User: The target is the PH domain of the tyrosine-protein kinase Btk from Drosophila melanogaster: DVVKSGSMVKRAQNKKRFTPVNYKHRWFELTKRTFSYFDVENVERRRERGRIHLKGVRLVEEATVSGEGGDPFAPDGYPFQVGYCEISASANSHQLENGNGGGSGVGIEGQQSGRAVPQYTLYVIANSEKERSEWIRAIRQVCE

The starting design is a nanobody: EVQLVESGGGLVQAGGSLRLSCVASGIISRKKIIAWYRQPPGNERDWVATIFGRLAFYADSVKGRFTVSRDNAKNTLYLQMNSLEPEDTATYYCWDNGRQIWGQGTLVTVSS

Backbone model:
Amino acid sequence: DVVKSGSMVKRAQNKKRFTPVNYKHRWFELTKRTFSYFDVENVERRRERGRIHLKGVRLVEEATVSGEGGDPFAPDGYPFQVGYCEISASANSHQLENGNGGGSGVGIEGQQSGRAVPQYTLYVIANSEKERSEWIRAIRQVCE
Amino acid sequence: EVQLVESGGGLVQAGGSLRLSCVASGIISRKKIIAWYRQPPGNERDWVATIFGRLAFYADSVKGRFTVSRDNAKNTLYLQMNSLEPEDTATYYCWDNGRQIWGQGTLVTVSS
């Protein structure tokens, strides 16, 4: 059922500063319906820390640092971002404090297709350019 | 083809220190997530520490006692373990996230 999985580093939601405490190591799983991340603490029984329903995804793209102070940890990896909206009250299983649910204030404008602009952004750092491209492609494929 | 070889395990008294090494047979990029896990006897494999570039992450149970570091010139990941407790007894494994491979493990036994 899992289409793609692997560990990546993400930025905690609702944090504006780029400090080490605001980054988390998570295990990610992509299914046909969800993009979820888990604690890495126990390999056999990972606890889910957040879930994005793919029907709410509005964009998936490489993330770049431009015009501002930048993310000092982006040179250590290959960042991308997932812009999304919450789908329903039952989909609010991401009610973790700083790890999901909150907006970062870095919204990418939604397209004029009549869909809502993203309410939230998940900022993720992949381990290689190839891995970043594969994640972006895989997520986009499932969202079609 | 990459293999990971852990070493440095052994028997140590509580309060002691050990340094584990994980040597890769291939090139390890400094931008990869590389981690230490441990498996206590009869239990599941638990995360210990992760290094990713300049970022290091630790399980709550080892914060302040363990330090992970990387020597990219030697393709080696280190785990410095201080103030060891009997609960740290486990087989310690290195994990290369990008290749999704484990090392064969090195046994650490902490006696009380």

How does it sit on the target?

Advisor: Its CDR2 lies against the target's strands and neighboring loops. Binder F52 contacts target V9 and I125, binder F57 covers target V9, Y23, K24 and H25, and binder T50 hydrogen-bonds to that histidine. CDR1 and CDR3 reach target S7, while the framework meets the target loop around V40 to V43.

Numbering is sequential along each chain, not by an antibody scheme. All structures and binding outcomes here are computed, and only experiments could confirm them.

User: What happens in the first step, with binder edits R30N, I33L and F52I?

Advisor: They bring a large predicted loss. In CDR1, binder R30 has no steady contact, but I33 rests against target S7, M8, H25 and N127. Leucine changes the branching there, while F52I removes an aromatic ring. Poorer packing is plausible, but the variant has no reliable pose to show it.

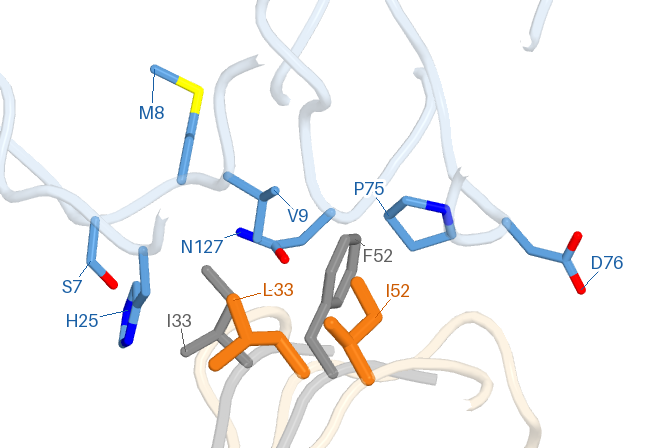
I33L and F52I near target S7, V9, H25 and N127, with old side chains gray, new ones orange and target residues blue. The close-ups each come from a single predicted structure, whose polar contacts are dashed; the text counts only contacts that most of the models share.

User: What about K31H, G53D and Q100G?

Advisor: That combination ranks far worse than the start, which remains the current lead. Binder K31 ordinarily touches target D76 and hydrogen-bonds to target Y78, while Q100 in CDR3 bonds to the backbone of target S5. The new contacts are uncertain, but those bonds may be lost, and an aspartate at binder 53 could repel target D76.

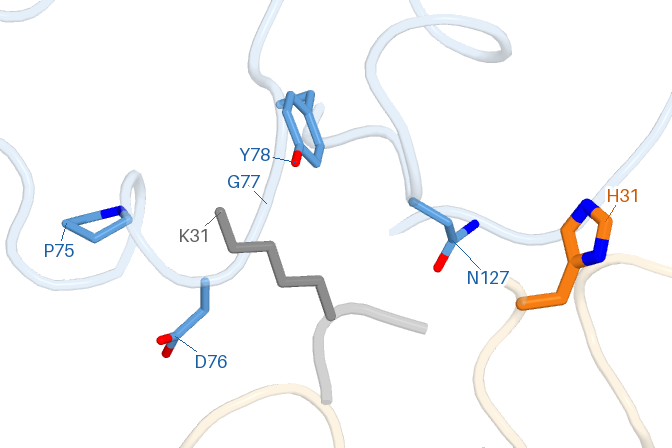
K31H, laid onto the earlier design's pose, near target D76 and Y78.

User: How do I33Y, G53L and F57Y fare?

Advisor: The calculation strongly disfavors them and finds no dependable placement. Each edit enlarges an interface residue, including binder G53, which only grazes target D76. Crowding is a reasonable guess, though no single edit can be blamed.

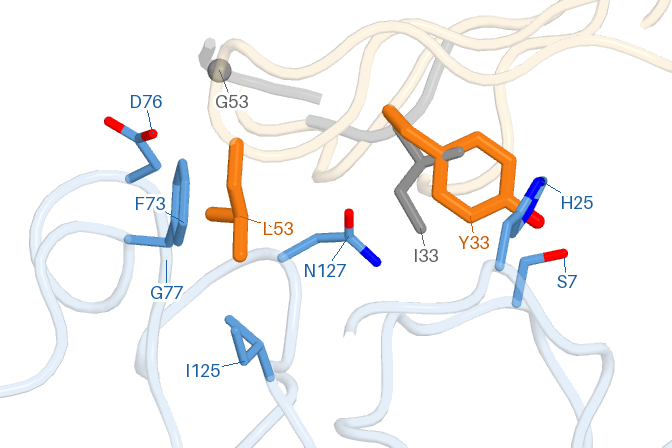
I33Y and G53L, overlaid on the earlier pose, near target H25, D76 and N127.

User: And I33N, F52N and F57L?

Advisor: This variant is less likely to bind, by the model. Two hydrophobic binder side chains become polar, and position 57 loses its ring. That probably covers target V9 and its neighbors less well, although the pose is unresolved.

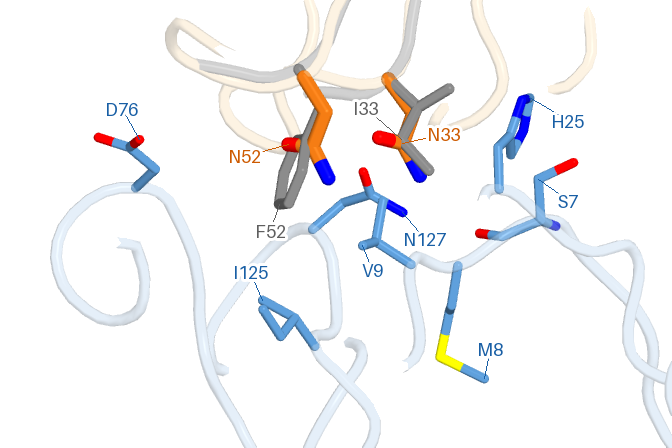
I33N and F52N, overlaid on the earlier pose, near target V9, H25 and I125.

User: What does F52W do alone?

Advisor: It ranks far worse than the current lead. Tryptophan keeps the aromatic character facing target V9 and I125 but needs more room. It may not fit in this version of the binder; no trustworthy pose is available to check.

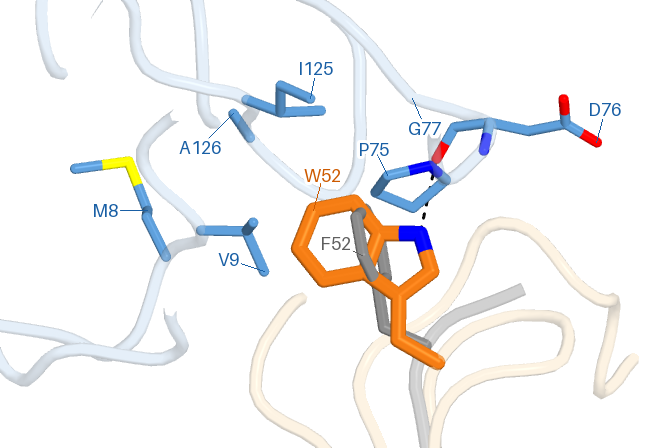
F52W near target V9, P75, G77 and I125.

User: What about N97Y, in CDR3?

Advisor: The result is a predicted loss. Binder N97 hydrogen-bonds to both the backbone and side chain of target S7. A long aromatic residue is unlikely to reproduce that compact amide's geometry, though where the tyrosine sits is unclear.

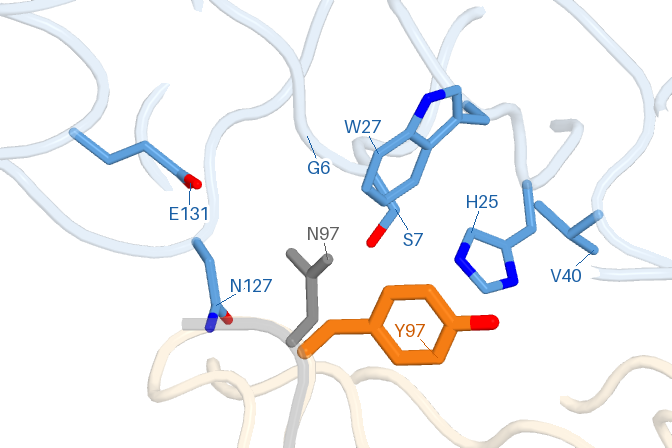
N97Y near target S7, H25 and N127.

User: How does a step with just G53V go?

Advisor: It is strongly disfavored by the calculation, with no settled pose. Binder G53 hardly touches target D76, so lost contacts don't explain this. Glycine may allow a CDR2 backbone shape or a close approach that branched valine cannot.

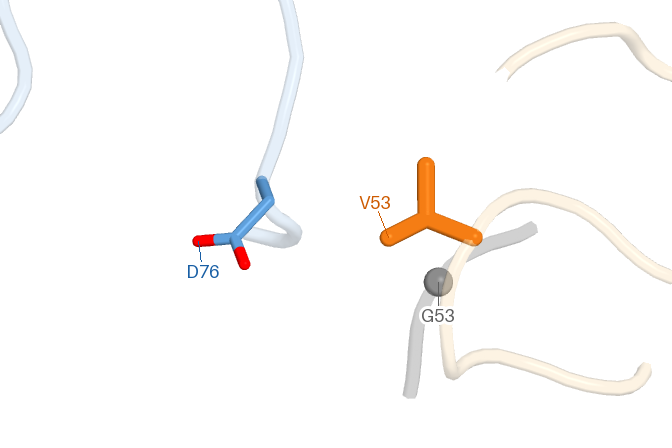
G53V beside target D76.

User: And K31S, I33H and Q100H together?

Advisor: They rank worse, so the start is still the current lead. Serine removes a positive charge near target D76, and histidines replace both the hydrophobic residue by target M8 and the glutamine bonded to target S5. Any of these could matter, and the variant's contacts can't be assigned.

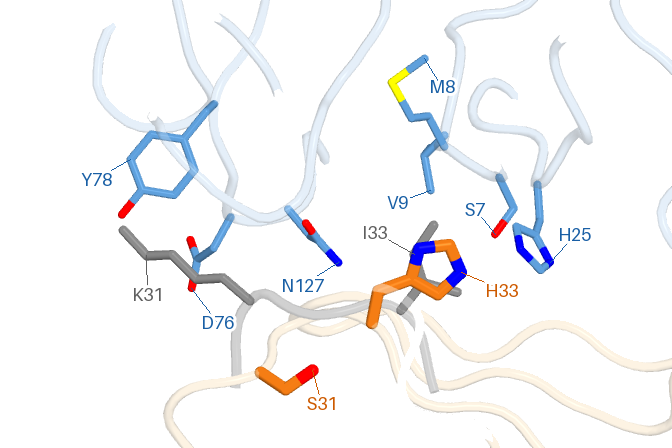
I33H and K31S near target M8, H25, D76 and Y78.

User: What does I33M do?

Advisor: It gives a large predicted gain and becomes the current lead. Binder M33 keeps the packing against target M8 and H25 but gives up isoleucine's contacts with target S7 and N127. Elsewhere, binder W47 now meets target H25, and binder D46 bonds to the backbone of target N42, while binder K31 and Y37 lose hydrogen bonds.

A flexible, unbranched hydrophobic chain may let the interface settle better, though these mixed changes don't fully explain the size of the gain.

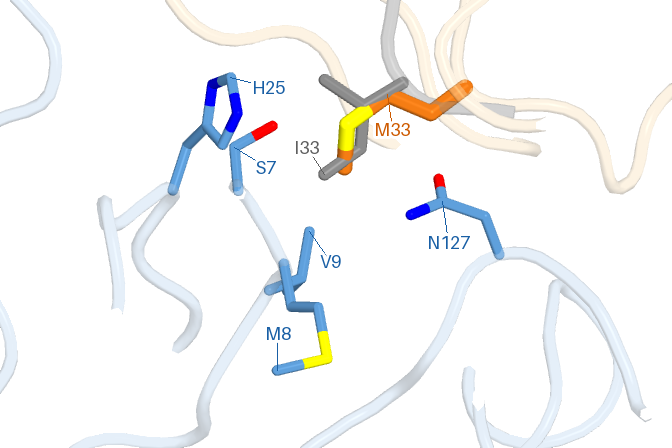
I33M near target S7, M8, H25 and N127.

User: With M33 carried forward, what about T50S, F52Y and G53K?

Advisor: Binding becomes much less likely, by the model, and no clear pose emerges. Serine keeps a hydroxyl but drops a methyl group beside target H25. Tyrosine adds polarity near target V9 and I125, and lysine puts a long chain in glycine's place. Their effects can't be separated.

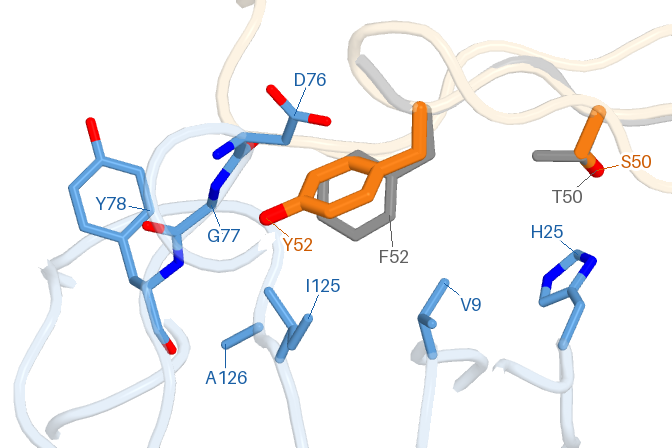
F52Y and T50S, overlaid on the earlier pose, near target V9, H25 and I125.

User: How does N97G compare?

Advisor: It ranks worse than the current lead. The hydrogen bond to target S7 disappears, and binder G97 merely brushes target N127. The contacts that binder D46 and W47 gained with M33 also go. Since both tyrosine and glycine fare worse, asparagine's size and bonding probably suit this spot.

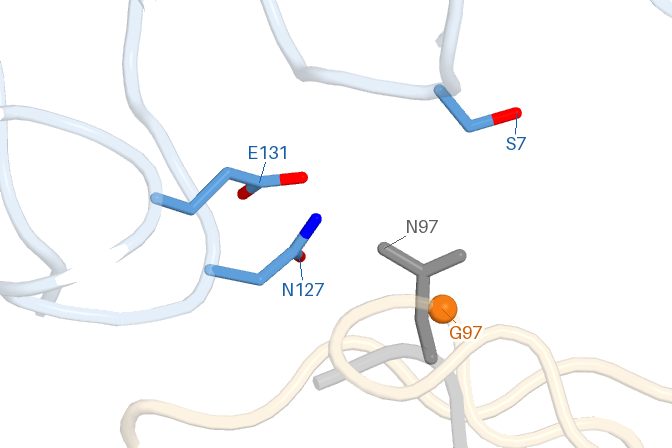
N97G near target S7, N127 and E131.

User: What about M33Y, F57L and G98L?

Advisor: That step is a large predicted loss, without a reliable pose. It swaps the flexible methionine for a rigid ring, removes the aromatic face over target V9 and Y23, and adds bulk where CDR3 skims target N127. Each could disturb the fit.

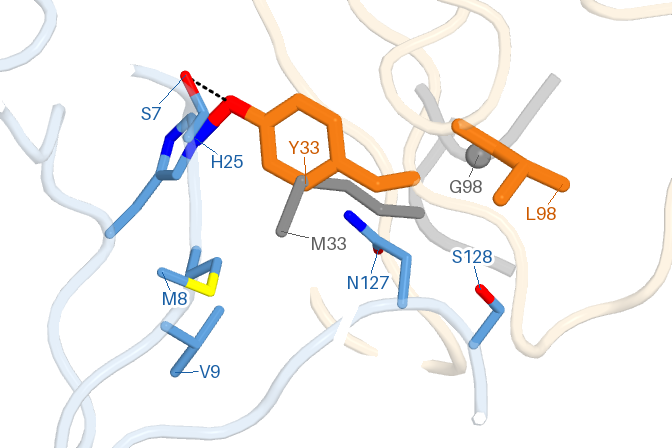
M33Y and G98L near target M8, H25 and N127.

User: And S29T, F52W and A56E?

Advisor: The calculation favors this set, and all three edits join M33 in the current lead. Binder W52 keeps phenylalanine's contacts with target V9, G77 and I125 and extends to target P75, A126 and N127. Binder L55 also reaches target P75, although binder R54 loses its salt bridge to target D76 and its hydrogen bonds.

Binder positions 29 and 56 make no steady contact before or after. The broader ring looks useful, but F52W alone ranks far worse in the starting design. Its value may therefore depend on M33 or the accompanying edits.

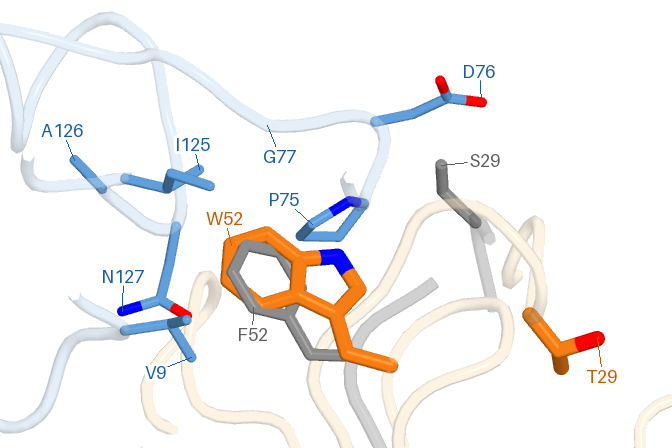
F52W and S29T, with target V9, P75, I125, A126 and N127.

User: What does F57E do from there?

Advisor: A large predicted loss follows. Binder E57 hydrogen-bonds to the backbone of target H25, but phenylalanine's packing across target V9, Y23, K24 and H25 is gone. The new bond apparently can't make up for replacing that broad nonpolar cover with a charged group.

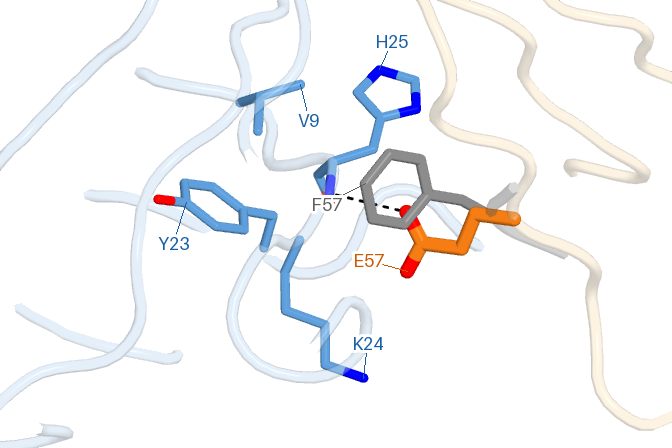
F57E near target V9, Y23, K24 and H25.

User: How about K31R, T50F and G98T?

Advisor: They rank far worse, and the variant can't be placed with confidence. Arginine preserves the charge near target D76, but phenylalanine removes the hydroxyl that bonds to target H25, and threonine adds bulk near target N127. Lost bonding and crowding are both plausible.

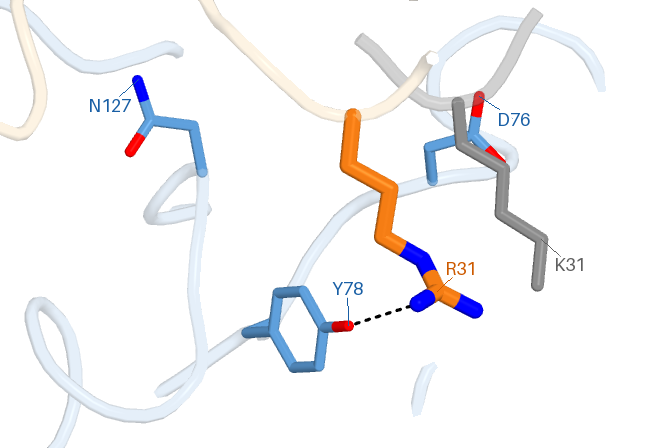
K31R near target D76, Y78 and N127.

User: Which design is best overall?

Advisor: The one carrying S29T, I33M, F52W and A56E ranks far better than the start, with a moderately confident predicted interface: EVQLVESGGGLVQAGGSLRLSCVASGIITRKKMIAWYRQPPGNERDWVATIWGRLEFYADSVKGRFTVSRDNAKNTLYLQMNSLEPEDTATYYCWDNGRQIWGQGTLVTVSS

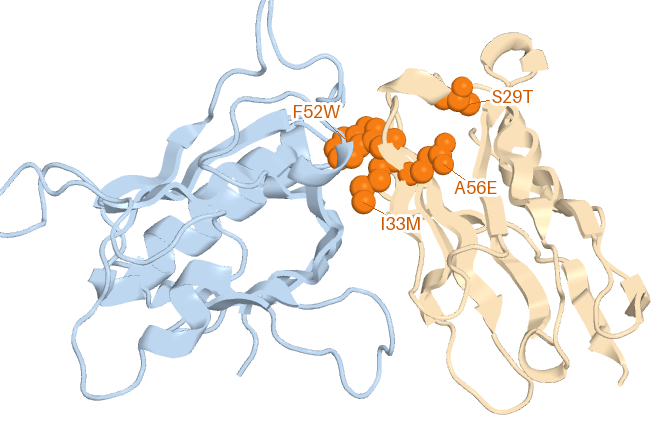
The whole final complex, with the target pale blue, the binder pale orange and side chains that differ from the start as orange spheres.

User: So what does this target want from a binder?

Advisor: The predictions favor hydrophobic cover over target V9, H25 and I125. On the binder, that means flexible methionine at 33, phenylalanine at 57 and an aromatic ring at 52, where tryptophan is favored only alongside the other retained edits. Binder L55 and framework W47 extend the packing, though neither is varied here.

Small polar binder residues supply hydrogen bonds, N97 to target S7 and T50 to target H25, with only N97 tested in isolation. The calculation favors keeping glycine at binder 53 and avoiding glutamate at 57 or tyrosine and glycine at 97. Rings or polar residues at 33 and added bulk at 50 or 98 also look unfavorable, but that evidence comes only from combined edits.